# Antibody Fv variants against ribosomal protein bS6

The target is small ribosomal subunit protein bS6 from a candidate division WOR-3 bacterium.

Target sequence: MTNHNKYECVIILSEKMSEEEINKINNDLKNIFQNCGANNIVLDKKEKRKFAYPIKKLEYGYYLFYKFESPAETIDKIKESIKHNENILRSYFINYGRD

Starting Fv, numbered sequentially along each chain: VH: QVQLVQSGAEVKKPGSSVKVSCKASGGTYSNYAIGWVRQAPGQGLEWVGSVILSSGKANYARKFQGRVTITADKSSNIAYMELTSLRFEDTAVYYCARSPVEYLGLSGPTLEHAMDVWGQGTTVTVSS VL: QSALTQPPSASGSPGQSVTISCTGTYNDVNPVELVSWYQQHAGKVPKLMIFEADDRPSGVPDRFSGSKSGNTASLTVSGLQAEDEADYYCSSEDLSKGTSVFGGGTKLTVL

Predicted starting complex, target first:
């Protein structure tokens, strides 16, 4: 394959979302990642956590931990695709480089 | 109310070392990092390094790698910064600051949130 | 070398708005999302004004706001007041390295 890096992405969702809404956004996110050029997309973990301090006046959020592999340009495409989603409070990307 | 109290001013000769302490008190946070930021006279802020109090894991700016050691005494909530082989350009005010930490998964990094509480600063003067 | 670039100075008259930029590639995957802004009056310790690009801590006036676009984070001070005269620093964190950096600082003058 081309120059692919290993990435993690942490998506933080509002605590006000239902389990069904979380499942829907998980499926939407996996489709977004794939359409932007990510491969081997895995939701590694999902958990509710209390924030160190409030985000948008919320004290808790649902953390979705994704792993995937992609070219570097995929990251900006993902960010552009999700930037207007009001249910996503925060997103963090971590570049682990090549294997 | 969380407070950070630093040790007093130091006057040192070139080639020596200095160890500055930072005691955290009054907080209820269960997990945070202590960062070290210096400011030379008339200059900007410069990040030196940090330590996560619960684990003792430290990270350093590349510029200071090999000359700085940052440690934590978890039982007393004291962090220390030791800078060795002092030079005239190390003359600065050294601040400690607290950041709440957030663990981003089992194998993921630790997020150090913004520095929301600052110590009063410790003036270190390097002169012959 | 610093990976975050700020203008060395900015100025405005009372009641106006001033925007201070912070541009850089310190973190190739989160270039602006982890930017914080600190205010420092002469002889004082820094104070956190904005974190994670656009969140404001309790007790910071809402005339201080943050924004982001591309590789640039911005601090906007609206309704400028004399006490806003200070040095302003951006900072960013690299999650994979566990390290942080400050921009060079901007001296804001209220005319």
């Amino acid at each position: 394959m081309t120059n692919h890096n290993k990435y993690e992405c942490v998506i933080i969702l509002s605590e006000k979302m239902s389990e069904e809404e979380i499942n829907k956004i998980n499926n939407d996110l996996k489709n977004i990642f794939q359409n932007c050029g990510a491969n081997n997309i895995v939701l590694d973990k999902k958990e509710k956590r209390k924030f160190a301090y409030p985000i948008k006046k919320l004290e808790y959020g649902y953390y979705l931990f994704y792993k995937f592999e992609s070219p570097a340009e995929t990251i900006d495409k993902i960010k552009e695709s999700i930037k207007h989603n009001e249910n996503i409070l925060r997103s963090y990307f971590i570049n682990y480089g090549r294997d | 109310q969380v407070q950070l109290v630093q040790s007093g001013a130091e006057v040192k000769k070139p080639g020596s070392s200095v160890k500055v302490s930072c005691k955290a008190s009054g907080g209820t946070y269960s997990n945070y990092a202590i960062g070290w930021v210096r400011q030379a006279p008339g200059q900007g802020l410069e990040w030196v390094g940090s330590v996560i109090l619960s684990s003792g894991k430290a990270n350093y700016a590349r510029k200071f790698q090999g000359r700085v050691t940052i440690t934590a005494d978890k039982s007393s909530n004291i962090a220390y910064m030791e800078l060795t082989s002092l030079r005239f350009e190390d003359t600065a005010v050294y601040y400690c600051a607290r950041s709440p930490v957030e663990y981003l998964g089992l194998s993921g990094p630790t997020l150090e949130h913004a520095m929301d509480v600052w110590g009063q600063g410790t003036t270190v003067t390097v002169s012959s | 070398q610093s990976a975050l670039t700020q203008p060395p100075s900015a100025s405005g008259s009372p009641g106006q708005s001033v925007t201070i930029s912070c541009t850089g590639t310190y973190n190739d995957v989160n270039p602006v999302e982890l930017v914080s802004w600190y205010q420092q009056h002469a002889g004082k310790v820094p104070k956190l004004m904005i974190f994670e690009a656009d969140d404001r801590p309790s007790g910071v006036p809402d005339r201080f706001s943050g924004s982001k676009s591309g590789n640039t984070a911005s601090l906007t001070v609206s309704g400028l007041q004399a006490e806003d005269e200070a040095d302003y620093y951006c900072s960013s964190e690299d999650l994979s390295k566990g390290t942080s950096v400050f921009g060079g600082g901007t001296k804001l003058t209220v005319l």

All structures and binding effects described here are computed, not measured.

## 1. Heavy-chain L104I and L111I, light-chain D28H

Heavy-chain Leu104 grazes target Phe65, heavy-chain Leu111 rests against target Tyr92, and light-chain Asp28 just reaches target Asn95. The mutant carrying L104I, L111I and D28H shows diminished predicted binding.

Ile104 meets target Val10 and Ile94, and Ile111 stays on Tyr92. His28 lies against target Tyr7, Ile75, Phe93 and Asn95, with a hydrogen bond to the last. These added contacts do not explain the loss, and no single substitution can be blamed.

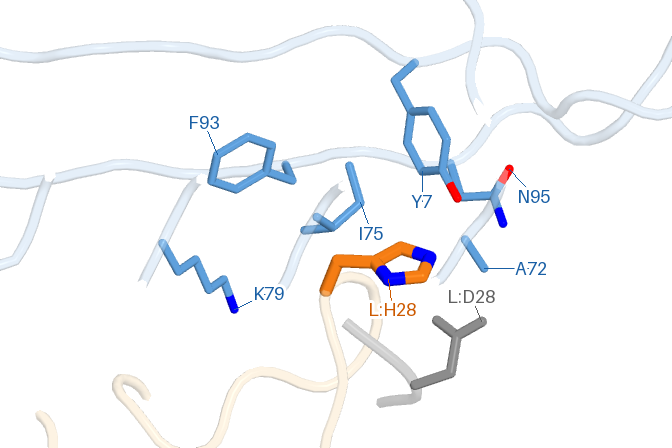
Light-chain D28H near target Tyr7, Ile75, Phe93 and Asn95, with the old side chain in gray (overlaid on the new pose), the new one in orange and target residues in blue. In every panel, a dashed line is a polar contact in that particular model; only those that persist from model to model count as bonds in the text.

## 2. Light-chain S96D

Ser96, in CDR-L3, only brushes target Ile94 and Asn95. S96D is predicted to be affinity-neutral.

Asp96 is just as peripheral, so its charge probably finds neither a partner nor a conflict.

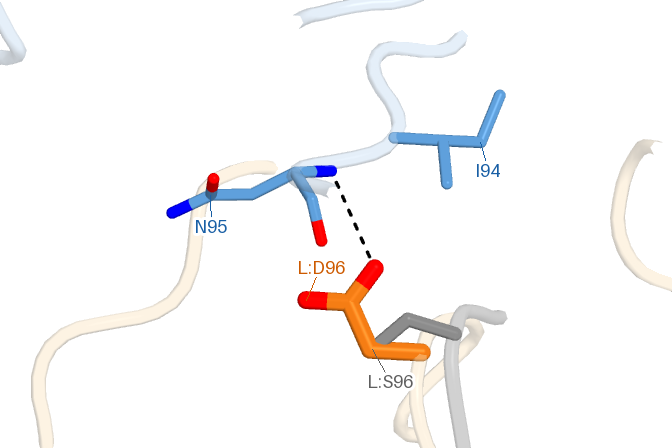
Light-chain S96D beside target Ile94 and Asn95.

## 3. Heavy-chain A114G

Ala114, in CDR-H3, hydrogen-bonds through its backbone to target Tyr53. The A114G variant is expected to associate with the target about as readily as the running best.

Gly114 makes no lasting contact, while light-chain Asp28 settles against target Tyr7 and Ala72. The backbone bond appears dispensable, or is offset by that shift.

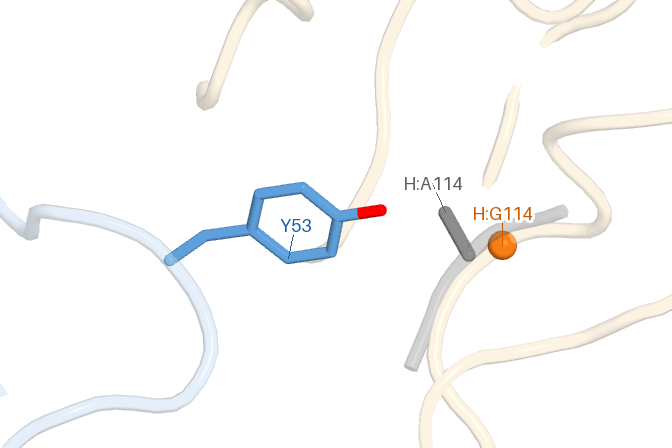
Heavy-chain A114G beside target Tyr53.

## 4. Light-chain L34V and E52Q

Leu34 and Glu52 both lean on target Tyr92. Glu52 also hydrogen-bonds to it and forms a salt bridge with target Arg90. Against the target, the L34V/E52Q form is predicted to perform on a par with the running best.

Both new residues stay on Tyr92, and Gln52 keeps the hydrogen bond. The neutral amide gives up the salt bridge, but light-chain Asp54 now pairs with Arg90, which suggests that neighbouring acids can stand in for each other.

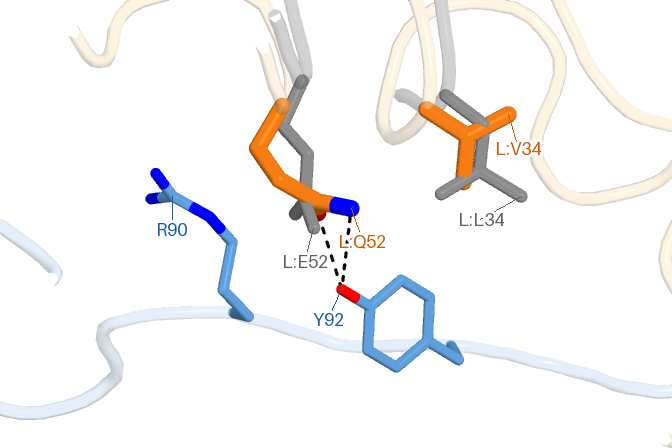
Light-chain E52Q and L34V with target Arg90 and Tyr92.

## 5. Light-chain L34W

Leu34, in CDR-L1, makes a nonpolar contact with target Tyr92. With L34W in place, predicted binding falls.

Trp34 touches the same tyrosine and gains no other partner. Since leucine and valine both fit, the indole may be too bulky, although the contacts alone do not show this.

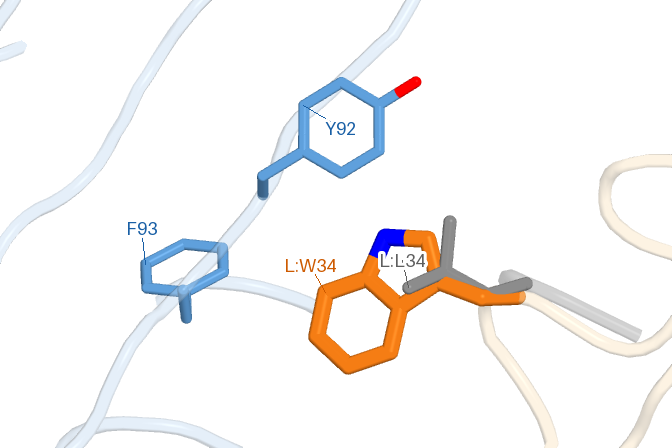
Light-chain L34W near target Tyr92 and Phe93.

## 6. Heavy-chain L104F and G105N

In CDR-H3, Leu104 skims target Phe65, and Gly105 skims Phe65 and Arg49. In the L104F/G105N mutant, modelled binding is preserved.

Phe104 covers target Val10, Tyr92 and Ile94, while Asn105 hydrogen-bonds to target Glu8 and Asp44. Both match the local chemistry, so the cost of burying polar groups or constraining the loop may cancel the benefit.

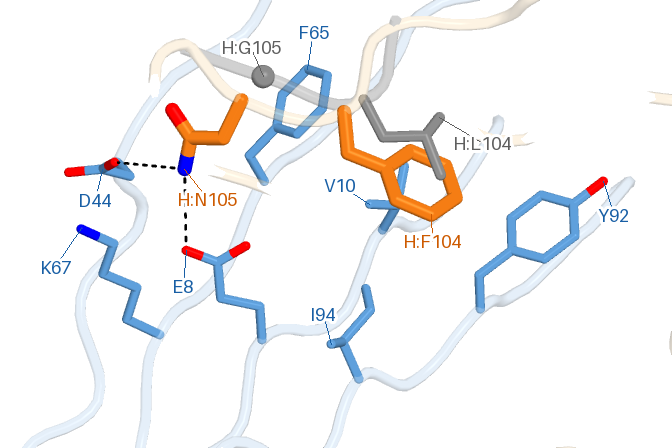
Heavy-chain L104F and G105N among target Glu8, Val10, Asp44, Tyr92 and Ile94.

## 7. Light-chain D54Y

Asp54, in CDR-L2, has no persistent target contact in the running best. D54Y is computed to be affinity-neutral.

Tyr54 finds no partner either, and probably remains in solvent.

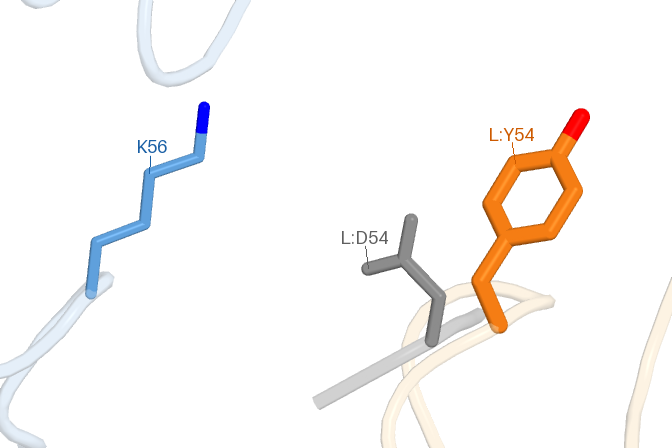
Light-chain D54Y near target Lys56.

## 8. Heavy-chain P109A

Pro109, in CDR-H3, sits against Ile94 on a target strand. The P109A variant is predicted to associate more readily than the running best, and takes its place.

Ala109 keeps the Ile94 contact, and the gains appear nearby. Heavy-chain Leu106 reaches target Asp44, and heavy-chain Ser107 hydrogen-bonds to target Glu8 and lies against Tyr96. Light-chain Glu52 loses some packing with target Arg90. Removing the proline ring likely frees the loop backbone to settle onto the sheet.

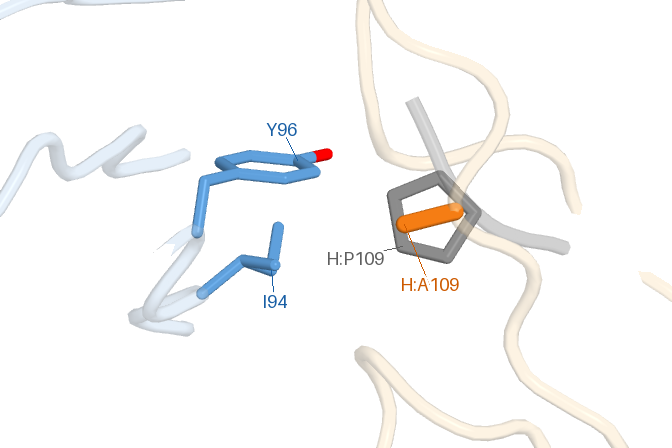
Heavy-chain P109A beside target Ile94 and Tyr96.

## 9. Heavy-chain S107K

Ser107 hydrogen-bonds to target Glu8 and touches Tyr96. The S107K form is expected to perform on a par with the running best.

Lys107 keeps the Tyr96 contact but loses the hydrogen bond, and forms no salt bridge with Glu8. A nearby opposite charge evidently does not guarantee a pairing.

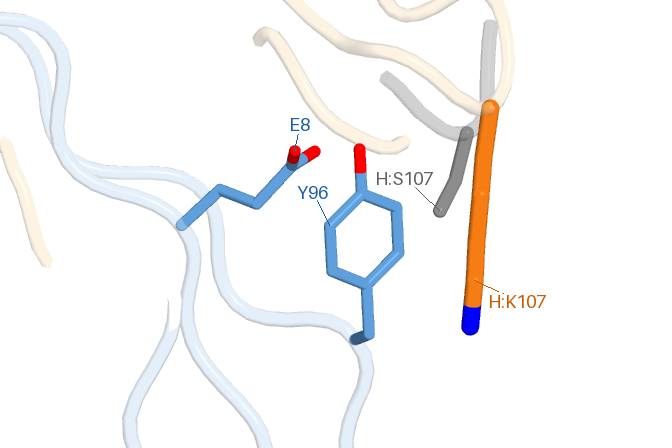
Heavy-chain S107K with target Glu8 and Tyr96.

## 10. Light-chain V29P, D55L and L95K

Val29 nestles against target Tyr7, Ile75 and Phe93, and its backbone hydrogen-bonds to Lys79. Asp55 forms a salt bridge with target Arg90, and Leu95 covers target Tyr92 and Ile94. With V29P, D55L and L95K in place, predicted binding falls sharply.

Pro29 retains only Phe93 and the backbone bond. Leu55 trades the salt bridge for packing against target Ile55 and Arg90, though light-chain Asp54 picks up the arginine. Lys95 leaves the target, plausibly because a charge suits that nonpolar patch poorly. Any of these changes could contribute.

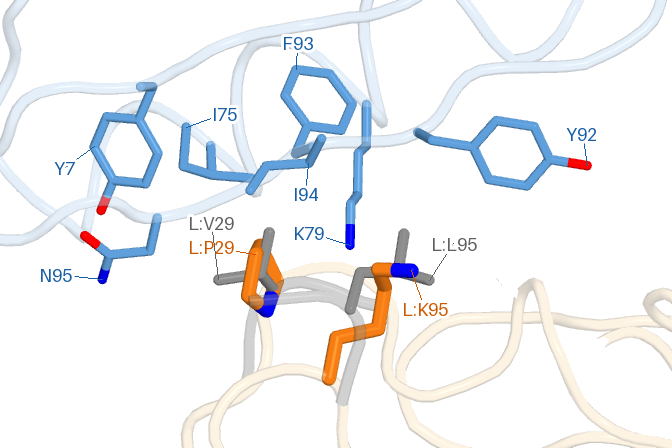
Light-chain V29P and L95K with target Tyr7, Ile75, Tyr92, Phe93 and Ile94.

## 11. Heavy-chain E102V, light-chain V29M

Heavy-chain Glu102 forms a salt bridge with target Arg49, and both touches and hydrogen-bonds to Tyr63. Light-chain Val29 occupies the target's Tyr7, Ile75 and Phe93 patch. The E102V/V29M mutant has greatly diminished predicted binding.

The complex cannot be placed reliably, so new contacts are unknown. Valine cannot make the glutamate's polar bonds, and methionine may be too long for the patch, but the two effects are not separated.

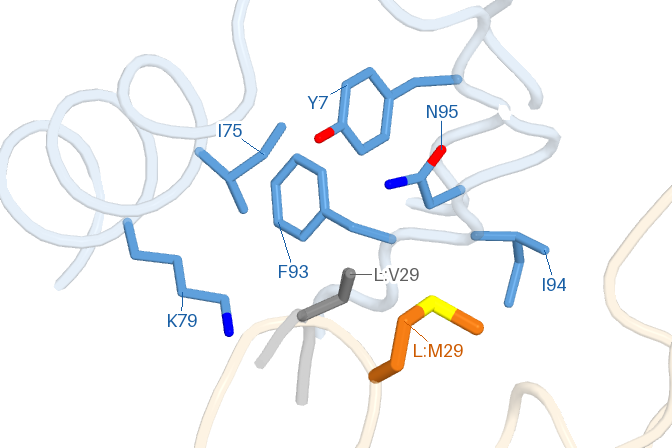
Light-chain V29M near target Tyr7, Ile75, Lys79 and Phe93.

## 12. Heavy-chain E102P and G105I

Glu102 engages target Arg49 and Tyr63, while Gly105 lightly touches target Glu8, Ile94 and Tyr96. E102P with G105I is predicted to be strongly affinity-reducing.

Again no trustworthy binding geometry emerges. Besides removing the carboxylate, the pair restricts the CDR-H3 backbone, which may prevent the loop from fitting the target.

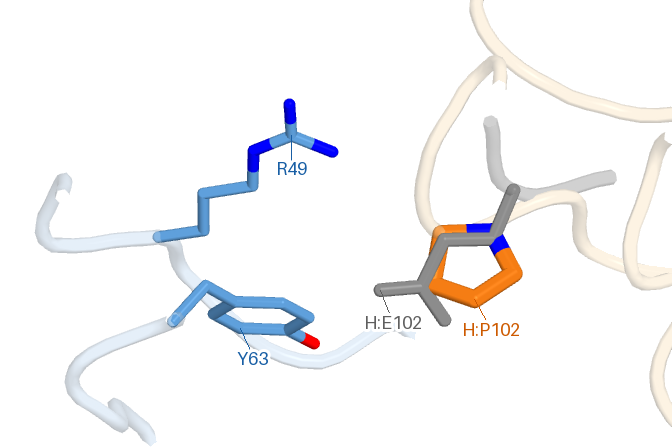
Heavy-chain E102P near target Arg49 and Tyr63.

## 13. Heavy-chain P100V, L104Y and A109P

In the running best, Pro100 contacts target Tyr53, Leu104 contacts Tyr92, and Ala109 contacts Ile94. The P100V/L104Y/A109P variant is expected to associate less readily than the running best.

Val100 moves to target Ala52, Tyr104 moves to Val10 and Phe65, and Pro109 stays on Ile94. Light-chain Glu52 loses its packing against target Tyr92. The restored proline is a reasonable suspect, given variant 8, but the other substitutions may share the cost.

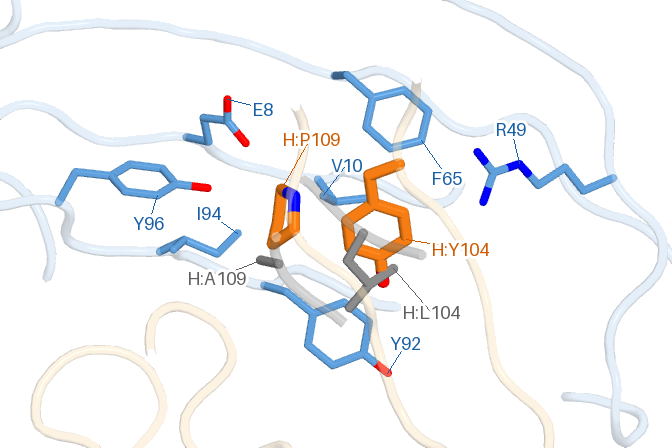
Heavy-chain L104Y and A109P with target Val10, Phe65, Tyr92 and Ile94.

## 14. Heavy-chain E102M, light-chain E33D and D54E

Heavy-chain Glu102 bonds to target Arg49 and Tyr63, light-chain Glu33 pairs with target Lys79, and light-chain Asp54 has no regular partner. Against the target, the E102M/E33D/D54E form is predicted to perform worse than the running best.

Asp33 keeps the salt bridge, and Glu54 stays unengaged. Met102 lies against target Ile12, Tyr63 and Tyr92 but makes neither of the glutamate's polar bonds. That is the likeliest cause, with nonpolar packing an incomplete replacement.

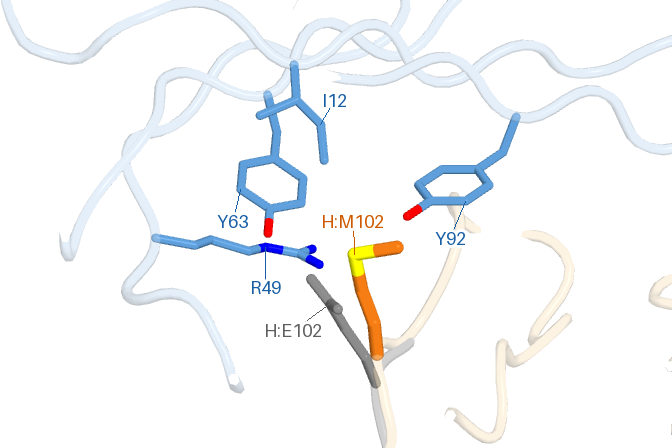
Heavy-chain E102M among target Ile12, Arg49, Tyr63 and Tyr92.

## 15. Heavy-chain L111I, light-chain L95V and S96R

Heavy-chain Leu111 and light-chain Leu95 both contact target Tyr92. Leu95 also covers target Ile94, and light-chain Ser96 grazes Ile94 and Asn95. With L111I, L95V and S96R in place, computed binding falls.

Ile111 holds Tyr92 and Arg96 reaches target Tyr96, but Val95 loses contact, probably because it is too short. Ile111 also appears in variant 1, so its branching may carry a cost too.

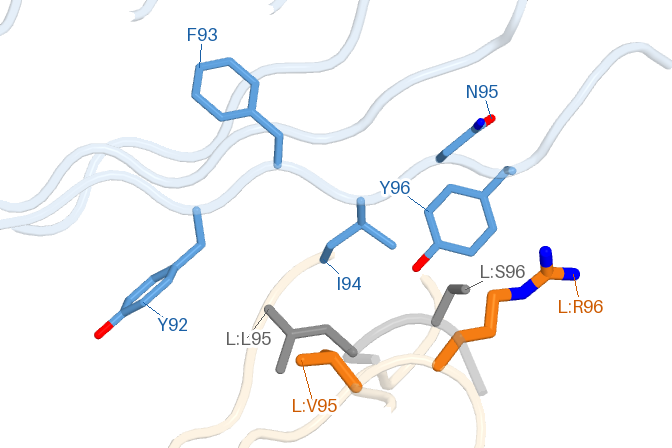
Light-chain S96R and L95V with target Tyr92, Ile94 and Tyr96.

## 16. Heavy-chain L106T, light-chain F51Y

Heavy-chain Leu106 lies among charged target residues Glu8, Asp44 and Lys67, with a backbone hydrogen bond to Glu8. Light-chain Phe51, in the framework, rests against target Tyr53. The L106T/F51Y mutant shows enhanced predicted binding and becomes the running best.

Thr106 hydrogen-bonds to Asp44 and Lys67, a better chemical match than leucine. Tyr51 keeps the ring contact and adds a hydrogen bond to the backbone of target Pro54. Heavy-chain Ala114 and Asp116 gain contacts with Tyr53, and light-chain Asp54 pairs with target Arg90. Both new hydroxyls find partners, so either or both may account for the gain.

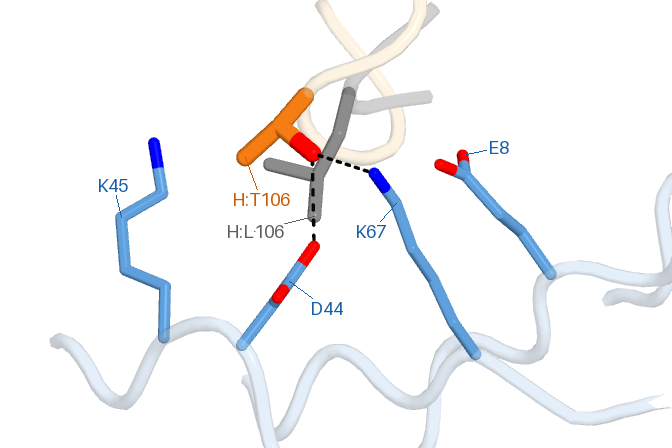
Heavy-chain L106T among target Glu8, Asp44, Lys45 and Lys67.

## 17. Heavy-chain S107G and D116E

Ser107 hydrogen-bonds to target Glu8 and touches Tyr96. Asp116 touches and hydrogen-bonds to target Tyr53. S107G with D116E is predicted to be affinity-neutral.

Gly107 loses Tyr96 but bonds to Glu8 through its backbone, and Glu116 reproduces the aspartate's contacts. As in variant 9, the serine side chain seems optional.

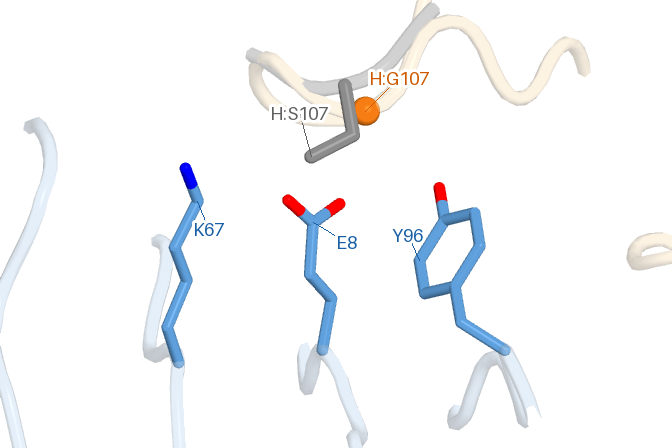
Heavy-chain S107G near target Glu8, Lys67 and Tyr96.

## 18. Heavy-chain P100V and L111F, light-chain G98N

Heavy-chain Pro100 lies against target Ala52 and Tyr53, heavy-chain Leu111 contacts target Tyr92, and light-chain Gly98 stays clear of the target. The P100V/L111F/G98N variant is predicted to associate more readily than the running best, and is carried forward.

Val100 keeps Tyr53, Phe111 stays on Tyr92, and Asn98 makes no lasting contact. Heavy-chain Leu104 loses target Val10, and heavy-chain Ala114 loses its bond to Tyr53. The contacts do not explain the gain. Aromatic packing between Phe111 and Tyr92 is a plausible source, but no variant isolates it.

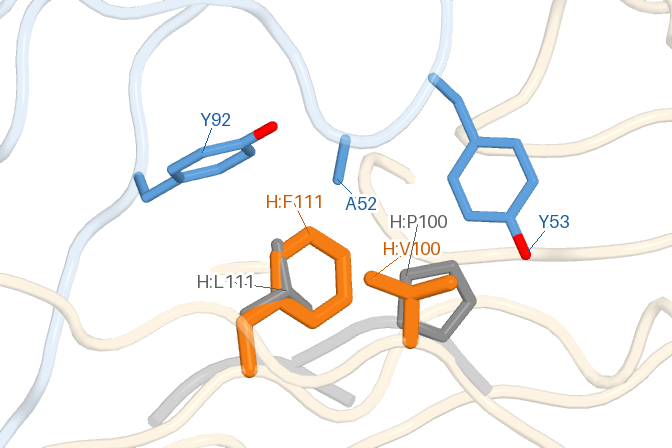
Heavy-chain P100V and L111F with target Ala52, Tyr53 and Tyr92.

## The final design and the target's preferences

Variant 18 is the best overall. It carries heavy-chain P100V, L106T, P109A and L111F, and light-chain F51Y and G98N. Its interface is modelled with confidence, and its predicted binding is far better than that of the starting Fv.

Final sequence: VH: QVQLVQSGAEVKKPGSSVKVSCKASGGTYSNYAIGWVRQAPGQGLEWVGSVILSSGKANYARKFQGRVTITADKSSNIAYMELTSLRFEDTAVYYCARSVVEYLGTSGATFEHAMDVWGQGTTVTVSS VL: QSALTQPPSASGSPGQSVTISCTGTYNDVNPVELVSWYQQHAGKVPKLMIYEADDRPSGVPDRFSGSKSGNTASLTVSGLQAEDEADYYCSSEDLSKNTSVFGGGTKLTVL

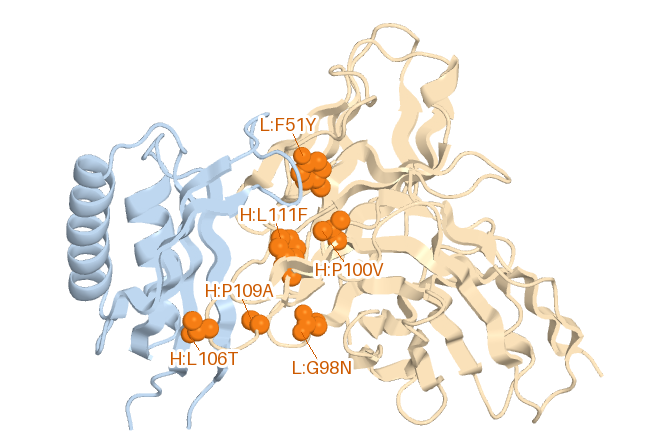
The final complex, with the target in pale blue, the binder in pale orange and side chains that differ from the start as orange spheres.

The predictions favor nonpolar cover for target Tyr92, Phe93 and Ile94. Light-chain Val29, Leu34 and Leu95 and heavy-chain Leu104 and Phe111 provide it. Valine is tolerated at light-chain 34, and phenylalanine at heavy-chain 104. Target Tyr53 is held by heavy-chain Val100, His113 and Asp116 and by light-chain Tyr51, whose hydroxyl also reaches the target backbone.

Around these patches, the predictions favor matched polar groups. Heavy-chain Glu102 serves target Arg49 and Tyr63, and every variant that replaces it fares worse, though always alongside other substitutions. A small hydroxyl side chain at heavy-chain 106 suits target Asp44 and Lys67. An acid at light-chain 33 pairs with target Lys79, and acids at light-chain 52, 54 and 55 share target Arg90.

The clearest single-substitution lessons are to prefer alanine over proline at heavy-chain 109 and to avoid tryptophan at light-chain 34. Combined variants also argue against replacing light-chain Val29, shortening or charging light-chain Leu95, and placing isoleucine at heavy-chain 111. Additional contacts alone do not reliably improve predicted binding.